# A nanobody against a KTSC domain: apolar contact among charged loops

The site on this KTSC domain-containing protein, from the Rhizobium/Agrobacterium group, posed a mixed chemical problem. Leucine, methionine and aromatic side chains from its helices and strands lay beside loops carrying arginine and aspartate. A binder had to cover the greasy surface without stranding polar groups that would otherwise be solvated.

Target sequence: MMPVTVKMSAWQQDQLVREPTLLTAVGLRETLLVTLDYDEARVNFVCRRVEETGTYELEGLPDTVVYTFEKILHS

Starting nanobody: EVQLVESGGGLVQAGGSLGLSCSASGLILDLFSNGWYRQAPGKQREFVARITASKRAEYADTVKGRFTISRDNAKNTVYLQMNSLKPEDTAVYYCSSLDLLFFDYWGQGTLVTVSS

Predicted starting complex, target first:
Amino acid sequence: MMPVTVKMSAWQQDQLVREPTLLTAVGLRETLLVTLDYDEARVNFVCRRVEETGTYELEGLPDTVVYTFEKILHS
Amino acid sequence: EVQLVESGGGLVQAGGSLGLSCSASGLILDLFSNGWYRQAPGKQREFVARITASKRAEYADTVKGRFTISRDNAKNTVYLQMNSLKPEDTAVYYCSSLDLLFFDYWGQGTLVTVSS
């Protein structure tokens, strides 16, 4: 089984605000669930969207920092 | 640009109450863990209270039962209600937010002085 890497990025006005962070799929789940204390339904939804579509964007507003997750497959 | 701006600090007599606010621009606070820290002269910055994305609150033992953290998501603002204040609570109070990439955003602080 090939490991799945998730790239977490932060954007403001379509520009990166700092270097992205790489996590495993398990690391993403732990970050959302344990570190940030998201409820489990929200964690499951985010993780599924990343796995199924390869990308997910947390809900943002104009001019806020927006967070994206991108699945990176090893080739 | 991200800004966290504290307000509500001031001079209060021991036994009194004071409410602090932290307004954010450039961040949606309910995505993160938000906190209050304080630093008295000559001391290290210390944890006071934290509210999680799910609105669970945690407190330092020295403030439990006297301080209450809350967040109004519609106003994008975190509050710290401080009751039964003691001279030991005198400090600069800082608002913080820990984001998904583990970066800490900090405000510039608001001074609280509790006189005996």
């Amino acid at each position: 089984m090939m490991p799945v890497t998730v790239k977490m990025s932060a954007w403001q006005q379509d520009q990166l605000v700092r270097e992205p962070t790489l996590l495993t799929a398990v690391g993403l789940r732990e970050t959302l669930l344990v570190t940030l204390d998201y409820d489990e339904a929200r964690v499951n939804f985010v993780c599924r969207r990343v796995e199924e579509t390869g990308t997910y964007e947390l809900e943002g507003l104009p001019d806020t920092v927006v967070y994206t997750f991108e699945k990176i497959l090893h080739s | 640009e991200v800004q966290l701006v504290e307000s509500g600090g001031g001079l209060v007599q021991a036994g009194g109450s004071l409410g602090l606010s932290c307004s954010a621009s450039g961040l949606i606070l309910d995505l993160f863990s938000n906190g209050w820290y304080r630093q008295a002269p000559g001391k290290q910055r210390e944890f006071v209270a934290r509210i999680t994305a799910s609105k669970r609150a945690e407190y330092a033992d020295t403030v439990k039962g006297r301080f209450t953290i809350s967040r109004d998501n519609a106003k994008n603002t975190v509050y710290l209600q401080m009751n039964s204040l003691k001279p030991e609570d005198t400090a600069v109070y800082y608002c913080s937010s820990l984001d998904l990439l583990f970066f800490d955003y900090w405000g510039q602080g608001t001074l609280v002085t509790v006189s005996s």

Residues are numbered sequentially along each chain, not by an antibody scheme. All structures and binding effects here came from computation rather than measurement.

At the start, the binder's CDR1 ran along the target's Gly60 to Tyr67 stretch, CDR2 met Asp37 and Tyr38, and CDR3 reached Met8, Arg18, Leu36 and Tyr67. Each mutant was compared with the template, meaning the leading design at that point.

## CDR3 and its neighbouring loops

The first mutant changed alanine 53 to proline in CDR2 and leucine 101 to glutamine in CDR3. Predicted affinity was much higher. Leu101 had lain against the target's Met8, Ser9, Ala10, Arg18 and Tyr67, whereas glutamine hydrogen-bonded to Arg18, Thr21 and the Glu19 backbone. An amide both donates and accepts hydrogen bonds, which plausibly suited this polar edge. Pro53 kept alanine's contact with target Tyr38 and added Leu36, and the binder's Leu100 gained target Met8. Either swap could have driven the gain, and both entered the template.

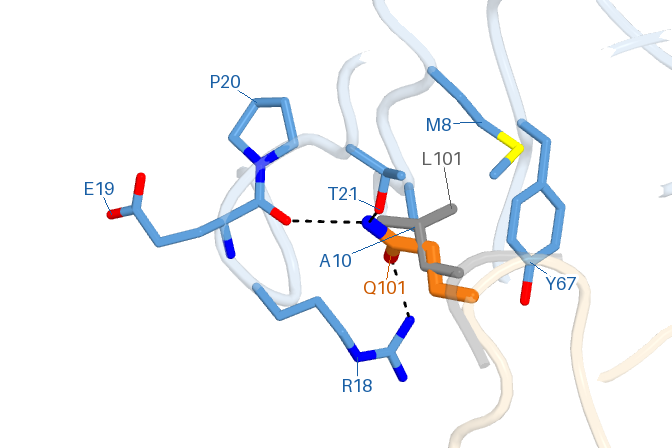
Leucine 101 to glutamine near target Arg18, Glu19 and Thr21, with the old side chain gray, the new one orange and target residues blue. The close-ups each come from a single predicted structure, whose polar contacts are dashed; the discussion ignores those that don't recur across predictions.

Swapping leucine 27 to arginine in CDR1 and phenylalanine 102 to aspartate in CDR3 was expected to reduce affinity sharply. Leu27 had rested on the target's Val65, and Phe102 on its helical Thr31 and Thr35. The mutant could not be placed reliably, leaving its contacts unknown, but both swaps put charge where apolar side chains had served.

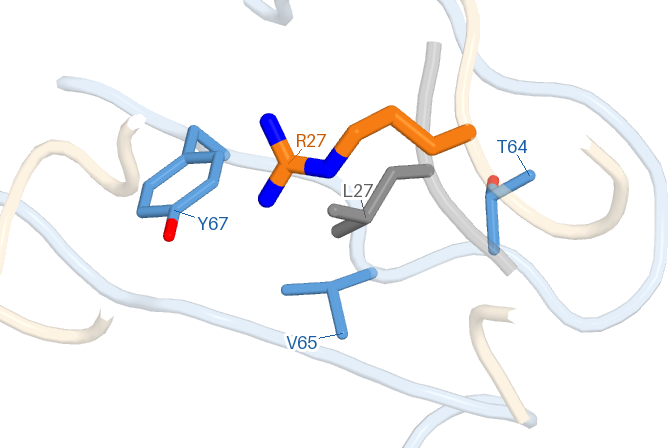
Leucine 27 to arginine, with target Thr64, Val65 and Tyr67.

With leucine 27 to histidine and arginine 56 to threonine, predicted affinity was far lower, and no dependable complex emerged. Histidine offered a more polar partner for target Val65. In CDR2, short, neutral threonine could not reproduce Arg56's salt bridge to target Asp37.

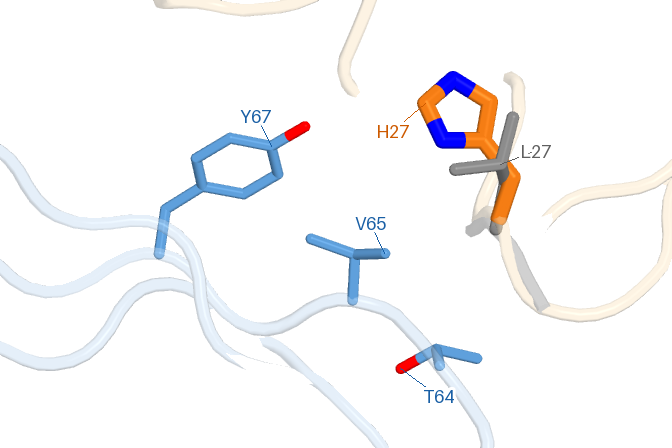
Leucine 27 to histidine beside target Thr64, Val65 and Tyr67.

Two CDR3 swaps, leucine 100 to tyrosine and phenylalanine 102 to tyrosine, also gave much lower predicted affinity. The binding mode was uncertain. Leu100 had sat among the target's Met8, Leu36, Tyr67 and Phe69, where a larger ring may not have fitted, and the hydroxyl added at 102 may have lacked a partner.

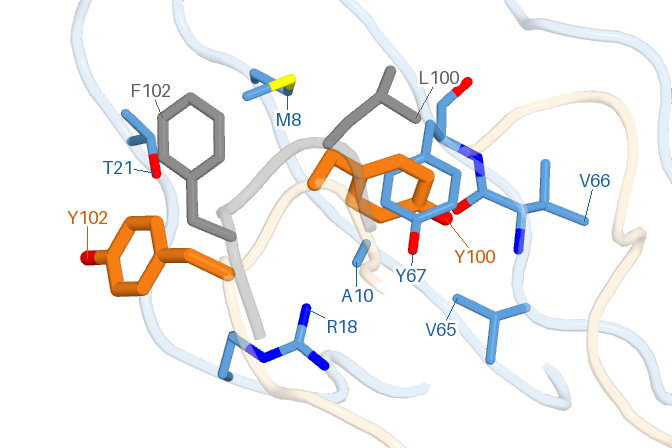
Leucine 100 to tyrosine and phenylalanine 102 to tyrosine, overlaid on the template's pose near target Met8, Arg18 and Tyr67.

Leucine 98 to isoleucine, paired with phenylalanine 102 to valine, was expected to reduce affinity greatly. Leu98, in CDR3, had only grazed target Leu36, while Phe102 had reached Thr31 and Thr35. No trustworthy pose was found. Valine may have been too short, or branching close to the backbone at either position may have disturbed the loop.

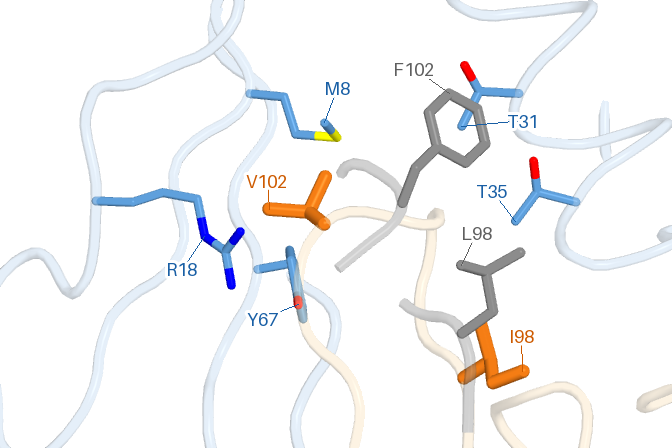
Phenylalanine 102 to valine and leucine 98 to isoleucine, with target Thr31, Thr35 and Tyr67.

Predicted affinity fell steeply when leucine 31 to alanine was combined with leucine 100 to aspartate, and the placement became unreliable. Leu31, in CDR1, had bonded to target Tyr38 through its backbone, which alanine could in principle still do. The likelier culprit was a carboxylate at 100, costly to strip of water among the target's apolar residues.

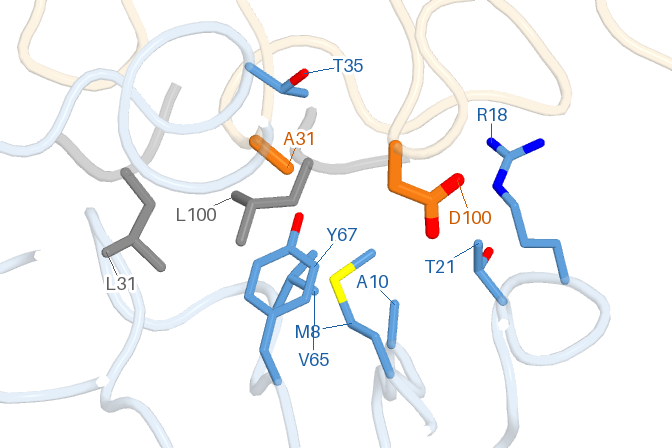
Leucine 100 to aspartate and leucine 31 to alanine, with target Met8, Thr35 and Tyr67.

The next mutant carried leucine 27 to asparagine and tyrosine 105 to phenylalanine. Its predicted affinity was far below the template's, with no settled pose. Asparagine was a polar substitute for the leucine on target Val65, and phenylalanine lacked the hydroxyl that let Tyr105, at the end of CDR3, hydrogen-bond to target Arg18.

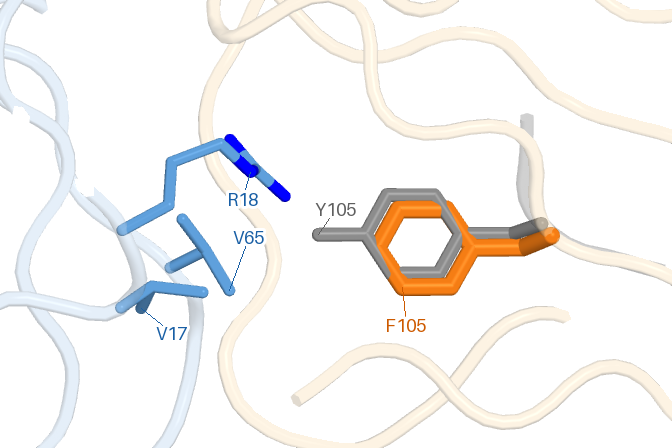
Tyrosine 105 to phenylalanine, overlaid on the template's pose near target Val17 and Arg18.

## The rim around target Asp37 and Val65

Changing leucine 27 to isoleucine and proline 53 to histidine was expected to reduce affinity. Ile27 still touched target Val65, and His53 kept target Leu36 and Tyr38 while adding a hydrogen bond to Arg42. However, the binder lost the bonds from its Leu31 backbone to Tyr38 and from Ser54 to the Asp37 backbone, along with Leu100's contact with Phe69. The new bond apparently came at the price of a poorer fit nearby.

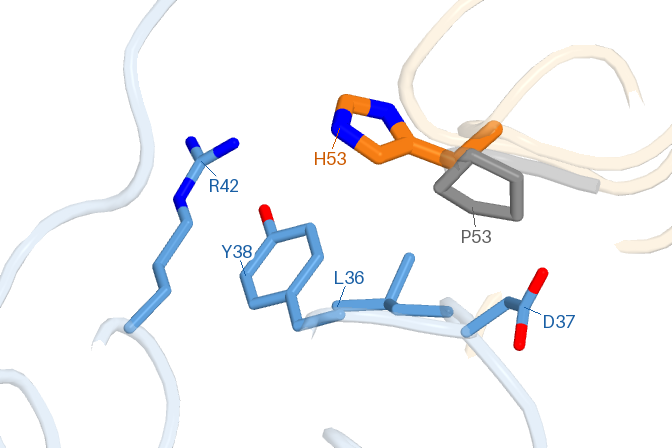
Proline 53 to histidine among target Leu36, Asp37, Tyr38 and Arg42.

For glycine 26 to lysine with tyrosine 105 to arginine, predicted affinity was much lower and the complex was poorly defined. Gly26, in CDR1, had made a main-chain hydrogen bond with target Val65, possibly in a conformation that favored glycine. Arginine at 105 would have replaced a bonding partner of target Arg18 with a like charge.

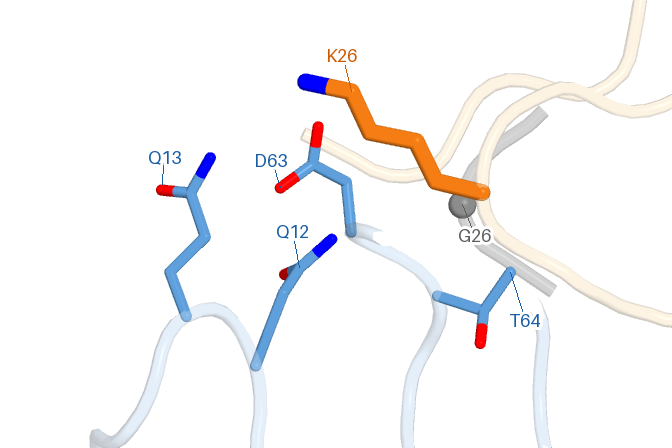
Glycine 26 to lysine near target Gln12, Asp63 and Thr64.

A mutant with serine 54 to aspartate and phenylalanine 103 to threonine was expected to reduce affinity severely. It had no credible placement. Ser54, in CDR2, had hydrogen-bonded to the side chain and backbone of target Asp37, which another carboxylate would probably repel. In CDR3, threonine removed the ring that had lain against target Arg18.

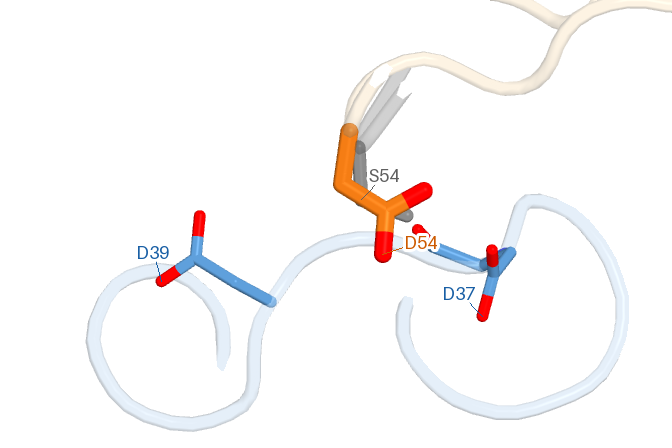
Serine 54 to aspartate, overlaid on the template's pose beside target Asp37 and Asp39.

## The surface around target Leu36 and Tyr67

In CDR1, leucine 31 to isoleucine and serine 33 to alanine gave higher predicted affinity. Ile31 kept the backbone bond to target Tyr38 and added contact with Tyr67. Ala33 just brushed target Leu36, where serine had made no consistent contact. The binder's Leu98 also settled against Leu36, and its Ser54 against Asp39. The pair seemed to improve the fit to the apolar surface, and both swaps were carried forward.

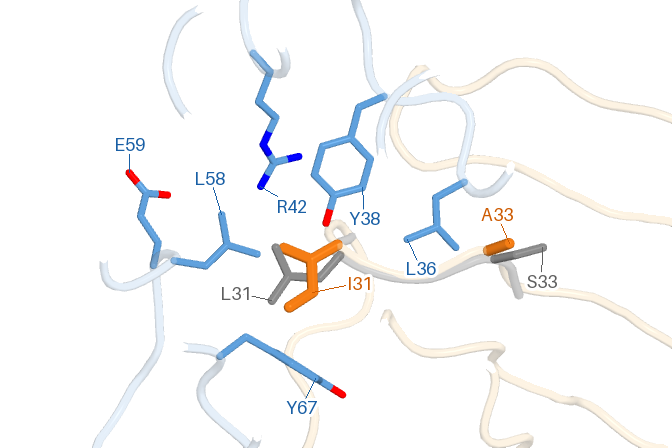
Leucine 31 to isoleucine and serine 33 to alanine, with target Leu36, Tyr38, Leu58 and Tyr67.

Leucine 100 to valine, together with phenylalanine 102 to leucine, was expected to enhance affinity. Val100 retained the target's Met8, Leu36, Tyr67 and Phe69, while Leu102 kept Thr35 but gave up Thr31. The binder's Gln101 now touched target Met8 and hydrogen-bonded to its backbone, and Ser54 added contact with Asp37. Smaller side chains that stayed apolar may have let CDR3 seat more closely. This mutant became the template.

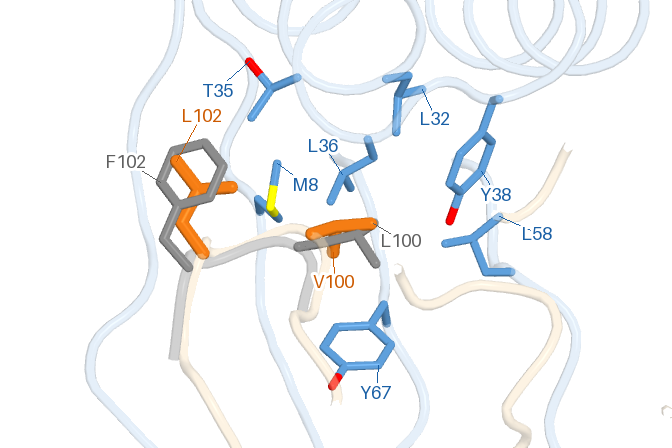
Leucine 100 to valine and phenylalanine 102 to leucine, with target Met8, Thr35, Leu36 and Tyr67.

## The hydrogen-bonded edges

Threonine 52 to tyrosine in CDR2 and phenylalanine 103 to tyrosine in CDR3 left predicted affinity far lower. Tyr52 still touched target Asp37 but lost threonine's hydrogen bond to it, while Tyr103 lay against Arg18 as before. Also gone were the binder's Asp30 salt bridge to Arg42, its Glu1 backbone bond to Gln12 and its Ser54 contact with Asp39. These scattered losses suggested that added bulk had shifted the binder.

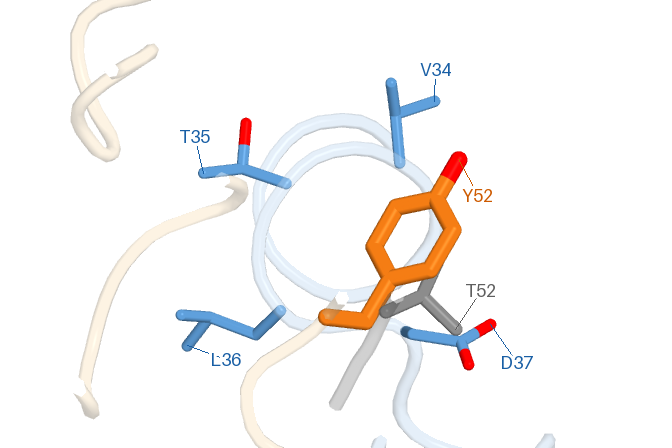
Threonine 52 to tyrosine near target Thr35, Leu36 and Asp37.

The adjacent swaps glycine 26 to alanine and leucine 27 to asparagine were expected to reduce affinity substantially, and the pose was unresolved. Both original residues had engaged target Val65. Alanine may have restricted the backbone, while asparagine again offered little apolar surface.

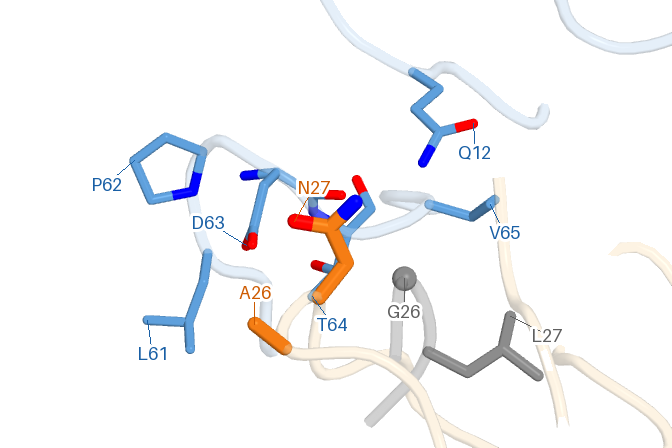
Leucine 27 to asparagine and glycine 26 to alanine, overlaid on the template's pose near target Asp63, Thr64 and Val65.

Serine 54 to valine with tyrosine 105 to phenylalanine produced a large drop in predicted affinity. No reliable geometry was available, but each swap removed a hydroxyl that had bonded to a charged target residue, Asp37 for the serine and Arg18 for the tyrosine.

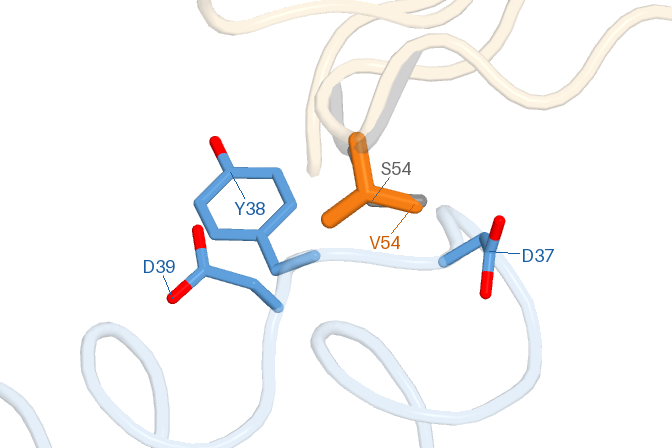
Serine 54 to valine, overlaid on the template's pose beside target Asp37, Tyr38 and Asp39.

After glutamine 101 to tryptophan and leucine 102 to valine, predicted affinity was much lower, with the binder's position in doubt. A bulky indole was unlikely to reproduce glutamine's bonds to target Arg18, Thr21 and the Met8 and Glu19 backbones. Valine may again have fallen short of target Thr35.

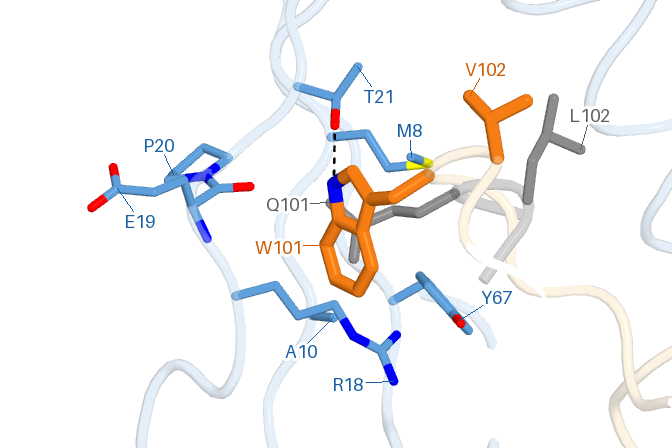
Glutamine 101 to tryptophan and leucine 102 to valine, with target Met8, Arg18, Glu19 and Thr21.

Serine 54 to arginine plus glutamine 101 to glutamate was expected to reduce affinity strongly. Both formed salt bridges, Arg54 with target Asp37 and Glu101 with target Arg18. Yet position 54 lost its main-chain pairing with Asp37, and glutamate, lacking the amide's donor, lost the bonds to Thr21 and the Met8 and Glu19 backbones. The binder's Val100 traded Met8 for Leu58, Leu102 left Thr35, and Asp30 lost its bridge to Arg42. Complementary charge apparently could not replace well-placed neutral hydrogen bonds.

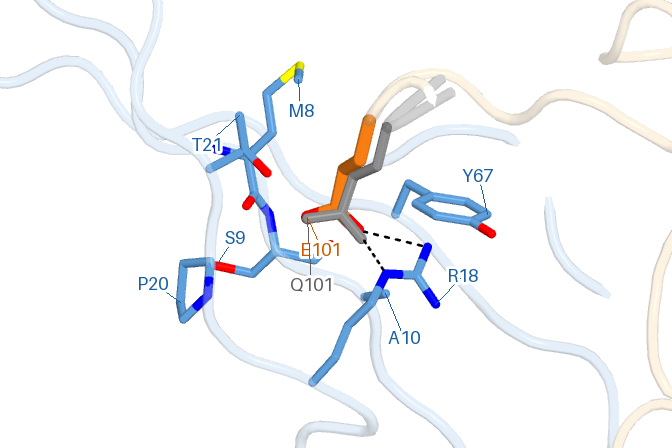
Glutamine 101 to glutamate near target Met8, Arg18 and Thr21.

Aspartate 99 to proline and leucine 102 to proline gave far lower predicted affinity and no convincing complex. Asp99 had formed a salt bridge with target Arg18 and a hydrogen bond with Tyr67, neither possible for proline's side chain. The prolines may also have bent CDR3 and drawn position 102 away from target Thr35.

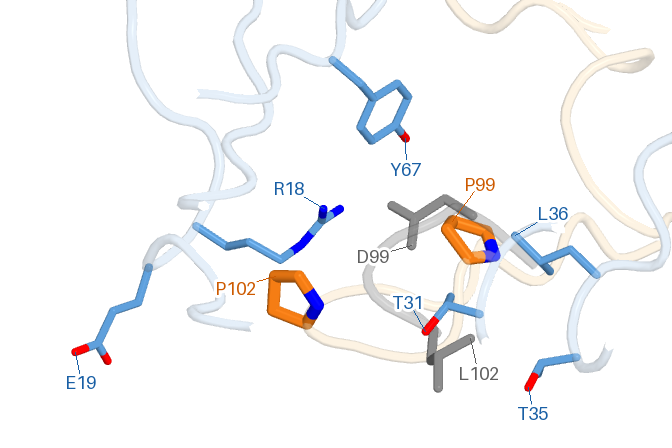
Aspartate 99 to proline and leucine 102 to proline, overlaid on the template's pose near target Arg18, Thr35 and Tyr67.

## The whole interface

The best design carried Ile31, Ala33, Pro53, Val100, Gln101 and Leu102. Its predicted affinity was far higher than the starting nanobody's, and its interface was modelled with confidence.

Final nanobody: EVQLVESGGGLVQAGGSLGLSCSASGLILDIFANGWYRQAPGKQREFVARITPSKRAEYADTVKGRFTISRDNAKNTVYLQMNSLKPEDTAVYYCSSLDVQLFDYWGQGTLVTVSS

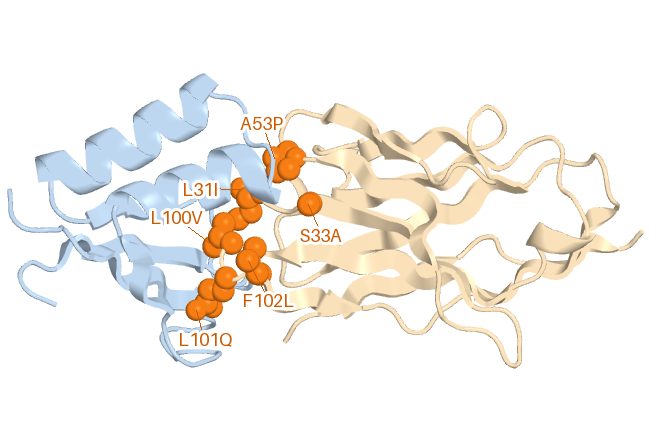
The final complex, with the target pale blue, the binder pale orange and side chains that differ from the start as orange spheres.

Because swaps came in pairs, each position's preference remained an inference. At the centre, the predictions favored modest aliphatic side chains on the binder: Val100 among target Met8, Leu36, Tyr67 and Phe69, Ile31 against Leu58 and Tyr67, and Leu102 on Thr35. Leu27 covered target Val65, beside the backbone bond from Gly26.

At the edges, they favored precise polar partners. Target Arg18 was held by the binder's Asp99, Gln101 and Tyr105, with Phe103 alongside, and Gln101's neutral amide also reached Thr21 and nearby backbone. Target Asp37 was met by the small hydroxyls of Thr52 and Ser54 and the charge of Arg56, while Pro53 rested on Tyr38 and Asp30 paired with Arg42.

The predictions argued against charge or tyrosine at binder positions 100 and 102, valine or proline at 102, polar residues at 27, and replacing Gly26. They also disfavored bulk at 52 to 54, removing the hydroxyls at 54 and 105, and trading a fitted hydrogen-bond network for new salt bridges.